The target, deoxyuridine 5'-triphosphate nucleotidohydrolase from Xanthomonas oryzae pv. oryzae: MSTPTQSLQVKLLDPRFGDLWPLPAYATESSAGMDLRAALEAPMTLQPGDAALIPSGIAIHLADPQLCAVILPRSGLGHRHGIVLGNGTGLIDADYQGPLLISTWNRGREAFTIEPGDRIAQLVILPIVRAGLQVVDTFVDSARGAGGFGHTGVR

The starting binder, a 117-residue nanobody (VHH): QLQLVESGGGLVQAGGSLRLSCTASGSAIAMGWFRQGPGKEREFVASISRSGSSTYYVDSVKGRFTISRDNAKNTLYLQMNSLKSEDTAVYYCAANTFGSTYLIQHWGKGTRVTVSS

Predicted starting complex, target first:
């Protein structure tokens, strides 16, 4: 069962959005994420192995505790230039309303310059399930049980 | 969980100086300063890279504020000179770490700076 387009509250913290920069958007109808831009006023150069916090120029409010958001690297920057996230994945809880920050890490071998407005990460909205723990002594056996690879049969 | 504690805020006359500090409970990767003025949104002020080799400032503070860090002490600094009434705000330290179970940015409680005109 699919969910229709979810409304996302966004505050624009940088006046360049809607003028020099488009609002965050999905590139295609099948895109999973929206690009996040470096809301810088001047270029920033990261040396190999270095990392910096870069403002995205926006804040969001999911409000719905069945949702989270994640900030992920862009595959092109990661693959070709080693530009990834310093915290791995930026998880955003539903009640967070502060500025979205992009922890940008240069794990490549060359200096990389981030220009104002560069698309340096992406934002993905995910449905989540909050778990209530039921503590048990045993599980009811399944076909896999504690087995793992190849447990159930011949390859 | 990384904890951040700011200090050094206070009341100062316009044209004066203050030095803010932020001590982290452990090693942070990137760090930065934000501020929130009365009735305003929290805004970015300055950022410094993990090594300290790269710094960035918003135009409104460039030339007046200097960000620095001492990684041996896990401490971030903001030297604020030539203060203006517009600089009145609560100043927040922000940082991230590798491997944090909270993948949201870490914030301090803030330190208040009041610039009297």
């Amino acid at each position: 069962m699919s969910t229709p387009t979810q409304s996302l509250q966004v505050k624009l913290l940088d006046p360049r959005f809607g003028d020099l920069w488009p609002l965050p958007a999905y590139a295609t109808e099948s895109s999973a994420g929206m690009d996040l831009r470096a809301a810088l006023e001047a270029p920033m150069t990261l040396q190999p192995g270095d990392a910096a916090l870069i403002p995205s120029g926006i804040a969001i409010h999911l409000a719905d505790p069945q949702l989270c958001a994640v900030i992920l690297p862009r595959s092109g920057l990661g693959h070709r230039h080693g530009i990834v996230l310093g915290n791995g994945t930026g998880l955003i809880d539903a009640d967070y309303q502060g500025p979205l920050l992009i922890s940008t890490w240069n794990r490549g071998r060359e200096a990389f310059t981030i220009e104002p407005g560069d698309r340096i990460a992406q934002l993905v909205i995910l449905p989540i399930v909050r778990a209530g723990l039921q503590v048990v002594d045993t599980f009811v056996d399944s076909a896999r049980g504690a087995g793992g690879f190849g447990h159930t049969g011949v390859r | 969980q990384l904890q951040l504690v700011e200090s050094g805020g206070g009341l100062v006359q316009a044209g004066g100086s203050l030095r803010l500090s932020c001590t982290a409970s452990g090693s942070a990767i990137a760090m930065g300063w934000f501020r929130q003025g009365p009735g305003k949104e929290r805004e970015f002020v300055a950022s410094i890279s993990r090594s300290g080799s790269s710094t960035y400032y918003v135009d409104s503070v460039k030339g007046r504020f200097t960000i620095s860090r001492d990684n041996a002490k896990n401490t971030l600094y903001l030297q604020m000179n030539s203060l203006k009434s517009e600089d009145t705000a609560v100043y927040y330290c922000a940082a991230n770490t590798f491997g944090s179970t909270y993948l949201i940015q870490h914030w301090g409680k803030g330190t208040r700076v009041t610039v009297s005109s």

The site lay mostly on strands of the target. One stretch ran from the loop at L40 through the acidic D50 to the hydrophobic L53 and P55. Another ran from G86 through L91 and Y96 to L101, S103 and W105. Numbering is sequential along each chain and follows no antibody scheme.

Every structure and every reported effect came from computer prediction, not measurement. Each design added one or more swaps to the running best, which was at first the starting binder.

## Design 1: S51Y/N96Q

With S51Y/N96Q, the binder was predicted to hold the target far more loosely, and the swaps were dropped. Binder S51 had hydrogen-bonded to target D50 through both backbone and side chain, while binder N96 had rested on target L53 and hydrogen-bonded to target S103. The variant could not be placed reliably, so its contacts were unknown. Either larger side chain may have disturbed a close polar fit.

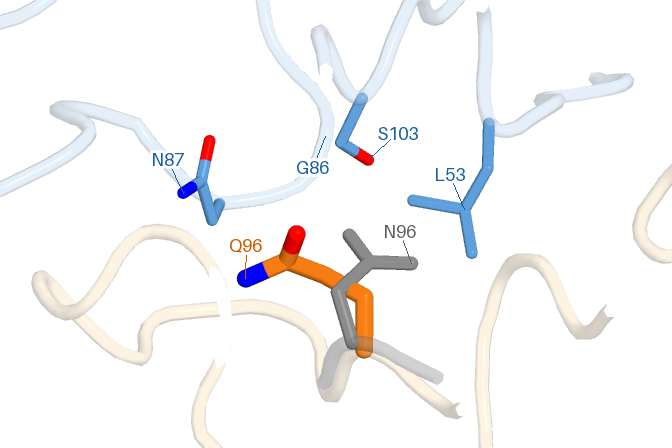
N96Q beside target L53, G86, N87 and S103, with the old side chain in gray, the new one in orange and target residues in blue. These views use one predicted model apiece and draw its polar contacts as dashes; some don't hold up in repeat predictions, and the text doesn't count them.

## Design 2: I29D/A30D

For I29D/A30D, predicted binding was lower, so the starting binder stayed. Binder I29 had only grazed target A51 and G86, whereas binder A30 had sat against target A52 and L53. No trustworthy pose emerged afterward. Burying a carboxylate against nonpolar groups is costly, which made A30D a plausible cause, though it was not tested alone.

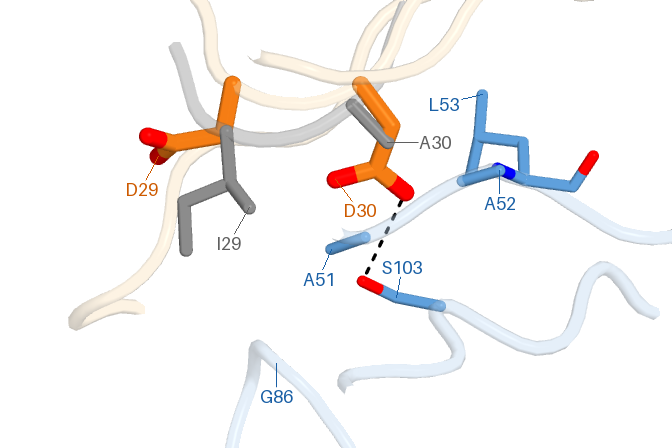
A30D and I29D near target A51, A52, L53, G86 and S103.

## Design 3: S54T/L103P

Once S54T/L103P was made, computed binding went up, and this became the running best. Binder T54 kept the hydrogen bond that serine had made to the backbone of target T45. Binder L103 had lain against target G90 and shared a backbone hydrogen bond with target L91; proline, which has no amide hydrogen, merely brushed target N87 and L91.

Meanwhile, binder I104 gained packing against target I71 and G90, and binder I29 against target G86. The benefit may therefore have come from the loops settling differently, but neither swap could be credited alone.

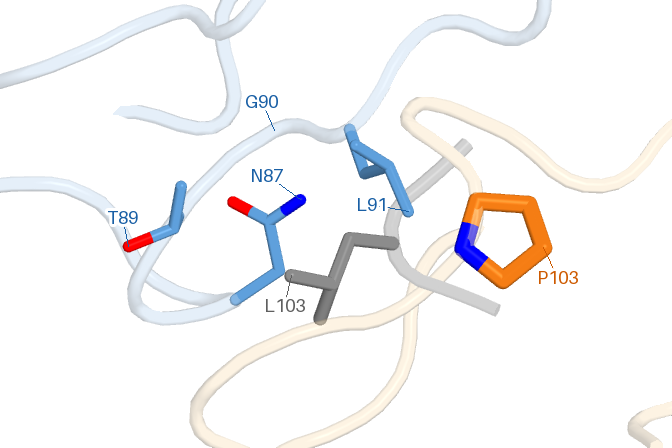
L103P beside target N87, T89, G90 and L91.

## Design 4: S47E/Y56H

Relative to the running best, S47E/Y56H made the modelled interaction much weaker and was discarded. Binder S47 had hydrogen-bonded to the backbone of target L53. Binder Y56 had covered target L40, A42 and M44 while bonding to the backbone of target E41 and A42. The new complex was too uncertain to read. Glutamate may have been too long and charged for the serine's place, and histidine too short to do the tyrosine's work.

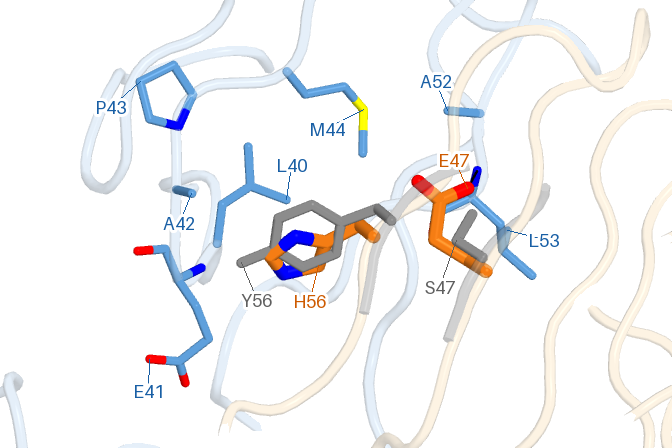
Y56H and S47E with target L40 through M44, A52 and L53.

## Design 5: F98T/G99T

When F98T/G99T went into the binder, predicted affinity fell, and the pair was not kept. Binder F98 and G99 had lightly touched target G86 and N87, respectively. The new T98 packed against both, while T99 found no lasting partner. Binder I104 gained target L91 but lost I71 and I92, and binder I29 lost its packing on target G86. The branched threonines may have reshaped the loop at their neighbors' expense.

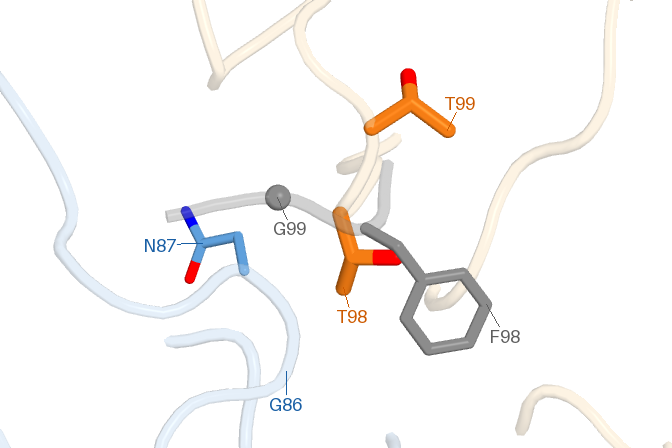
F98T and G99T next to target G86 and N87.

## Design 6: M31F/A95L

Per the model, M31F/A95L probably impaired recognition of the target, leaving the running best unchanged. Binder M31 and A95 had both skimmed target L53. Afterward F31 pressed against it, and L95 made no consistent target contact. Binder Y56 and F98 added packing, but binder A30 lost its seat on target A52 and L53, as did binder I29 on target G86. The extra bulk seemed to displace an existing fit.

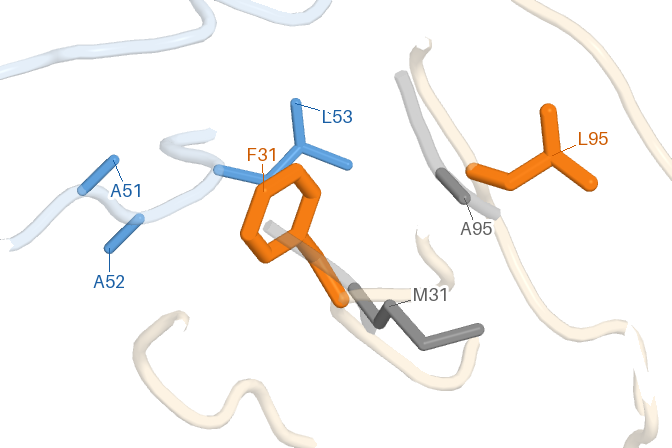
M31F and A95L near target A51, A52 and L53.

## Design 7: I29D/Q105G

Carrying I29D/Q105G, the binder was predicted to grip the target more tightly, and it became the running best. Binder I29 had packed against target G86, whereas D29 only brushed G86 and A51. Binder Q105 had hydrogen-bonded to target Y96 and the backbone of target P99 and had leaned on target L101; glycine kept none of this. Binder R50 gained packing on target A51.

These contacts did not readily explain the gain. The result did show that D29 could be tolerated, which pointed further toward A30D as the trouble in design 2.

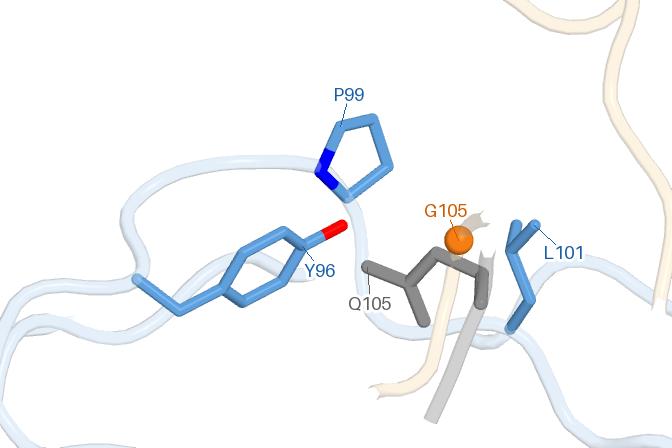
Q105G beside target Y96, P99 and L101.

## Design 8: A30I/T101Q

For A30I/T101Q, computed binding was far lower, and both swaps were set aside. Binder A30 had nestled against target A52 and L53, while binder T101 had made only glancing contact with target N87, T89 and L91. The variant had no dependable placement. Since designs with a charged and a larger hydrophobic residue at position 30 both lost, space there was probably tight, although each carried a second swap.

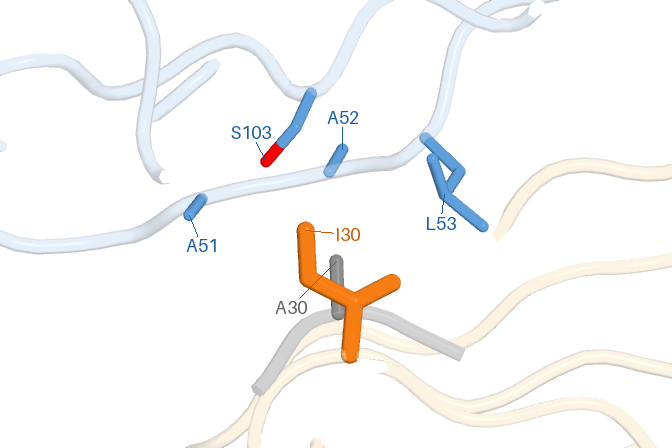
A30I with target A51, A52, L53 and S103.

## Design 9: S49Q/N96L

Once S49Q/N96L was made, predicted binding went down, so the running best stood. Binder Q49 traded the serine's hydrogen bond to target D50 for one to the backbone of target T45, plus packing on target L46 and D50. Binder L96 replaced the hydrogen bond to target S103 with packing on target L53 and S103.

Although binder F34 and F98 gained packing, binder S47 and R50 lost hydrogen bonds to the target backbone at L53, G49 and A51. The longer glutamine may have pried this stretch away.

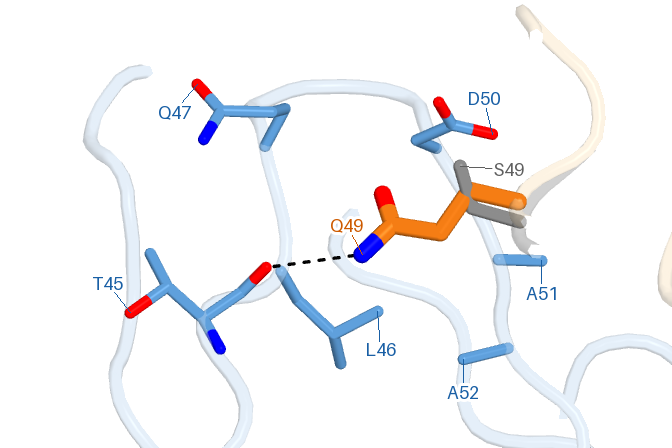
S49Q among target T45, L46, Q47, D50, A51 and A52.

## Design 10: S53G/T54S

Relative to the running best, S53G/T54S weakened the predicted interaction and was not carried forward. Binder G53 lacked the hydroxyl that had hydrogen-bonded to target D50, while binder S54 still bonded to the backbone of target T45. New contacts from binder Y56, F98 and P103 did not compensate. The lost bond to the carboxylate was a likely cause, though undoing the earlier S54T may also have mattered.

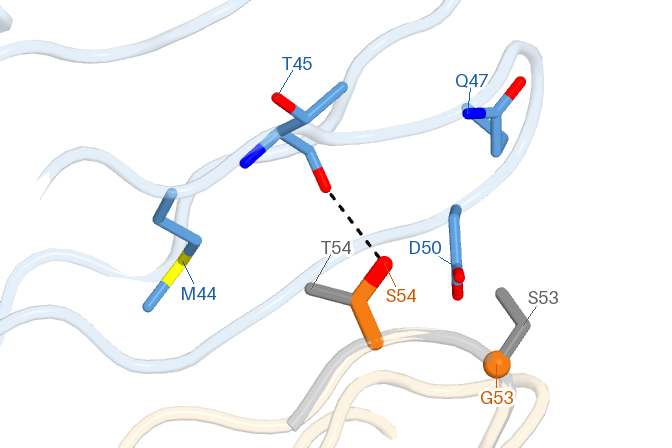
T54S and S53G beside target M44, T45, Q47 and D50.

## Design 11: S51K/N96K

When S51K/N96K entered the binder, expected affinity fell sharply, and the design was rejected. Binder K51 kept the backbone hydrogen bond to target D50, but its side chain only lay against that residue, with no salt bridge to replace the serine's bond. Binder K96 gave up the hydrogen bond to target S103 and packed on target L53 and S103, possibly burying an unpaired charge. Placing a lysine near an acid did not ensure that they paired.

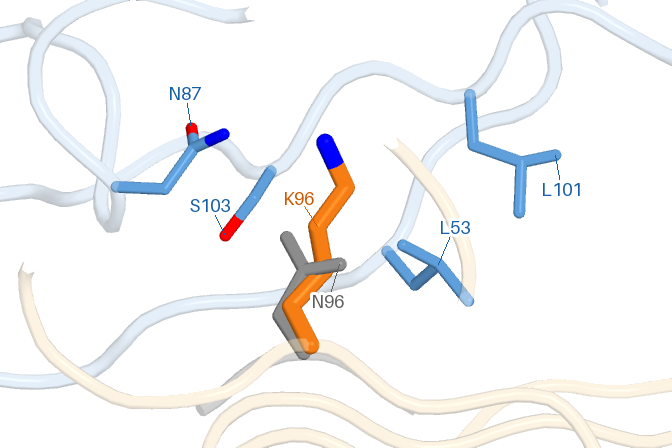
N96K near target L53, N87, L101 and S103.

## Design 12: N96F/G99D

Per the model, N96F/G99D probably enhanced recognition of the target, and it became the running best. Binder F96 exchanged the hydrogen bond to target S103 for broad packing across target L53, N87, L101, I102 and S103, and binder F34 also reached target L53. Binder G99 had grazed target G86 and N87, whereas D99 had no stable contact.

A flat, uncharged ring may have filled this largely hydrophobic patch better than glutamine, leucine or lysine. That remained an inference, because every swap at binder position 96 came with a partner.

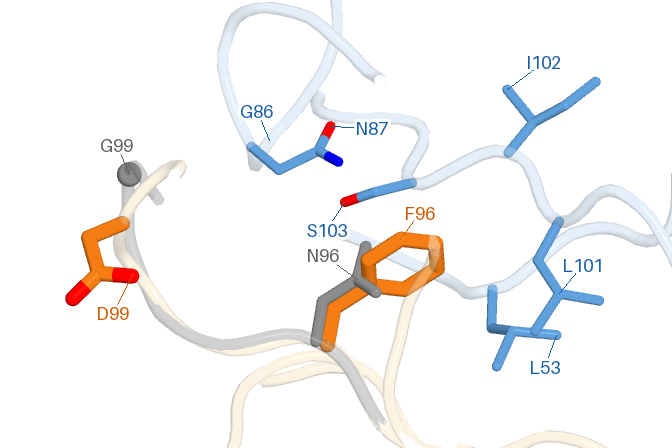
N96F and G99D with target L53, G86, N87, L101, I102 and S103.

## Design 13: P103N

With P103N, the binder was predicted to bind slightly more tightly, and the swap was kept. In the running best, binder P103 had come to rest on target G90 and L91. Asparagine instead hydrogen-bonded through its backbone to target N87, while binder I104 took up packing on G90 and L91. The small gain may have owed more to a freer backbone than to the new side chain.

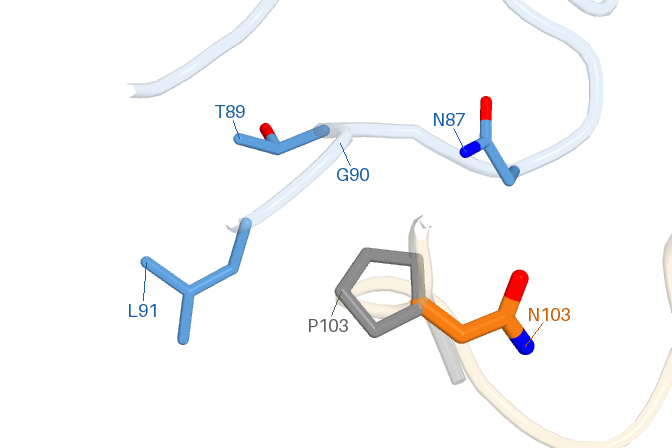
P103N beside target N87, T89, G90 and L91.

## Design 14: G32I/Y102F

For G32I/Y102F, modelled binding was lower, and the swaps were dropped. Binder G32 had scarcely reached target L53. Isoleucine packed on target L53 and L101, but binder A30, F34 and S47 all lost their packing on L53, suggesting crowding. Binder F102 lay against target T89 and L91, and its backbone bonded to the backbone of target N87 and T89, where the tyrosine's had paired with L91. Either rearrangement could have been responsible.

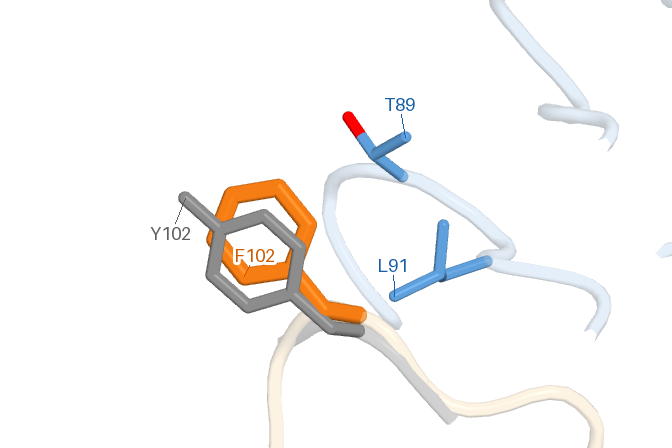
Y102F next to target T89 and L91.

## The overall best and what the target favored

Design 13 was the overall best. It carried I29D/S54T/N96F/G99D/L103N/Q105G relative to the start and was predicted to bind far better, with a confidently modelled interface.

Its sequence: QLQLVESGGGLVQAGGSLRLSCTASGSADAMGWFRQGPGKEREFVASISRSGSTTYYVDSVKGRFTISRDNAKNTLYLQMNSLKSEDTAVYYCAAFTFDSTYNIGHWGKGTRVTVSS

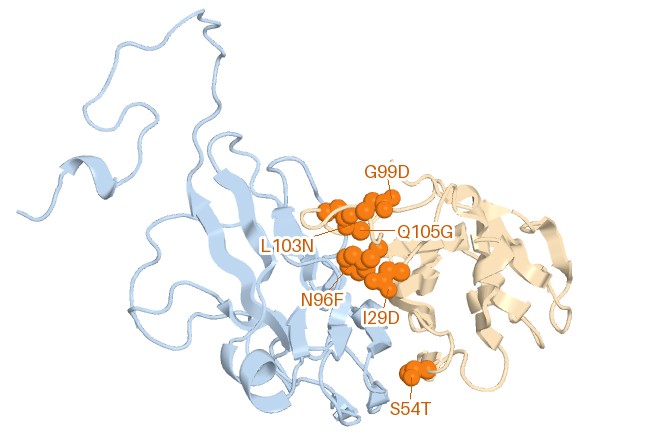
The whole final complex, with the target in pale blue, the binder in pale orange and side chains that differ from the start as orange spheres.

The predictions favored small hydroxyl side chains along the target stretch around D50. Binder S49, S51 and S53 bonded to that carboxylate, while binder S47, R50 and T54 held the nearby target backbone. Toward the edge, binder Y56 covered target L40, A42 and M44, and binder E41 formed a salt bridge with target K11.

On the hydrophobic surface, they favored aromatic and aliphatic partners: binder F96 and F34 over target L53 and L101, binder W107 on target P99 and L101, and binder I104 along target G90 to I92. Binder positions 102 and 103 contributed backbone hydrogen bonds, and aspartate was tolerated at the peripheral binder positions 29 and 99.

With the caution that most swaps came in pairs, the predictions argued against charge or bulk at binder A30, larger residues at binder 31, 32 and 95, lysine or glutamine at binder 96, and replacing binder Y56 or the serines at 47, 49, 51 and 53. Added packing tended to be favored when it left the existing hydrogen bonds to the target backbone and the fit around target L53 intact.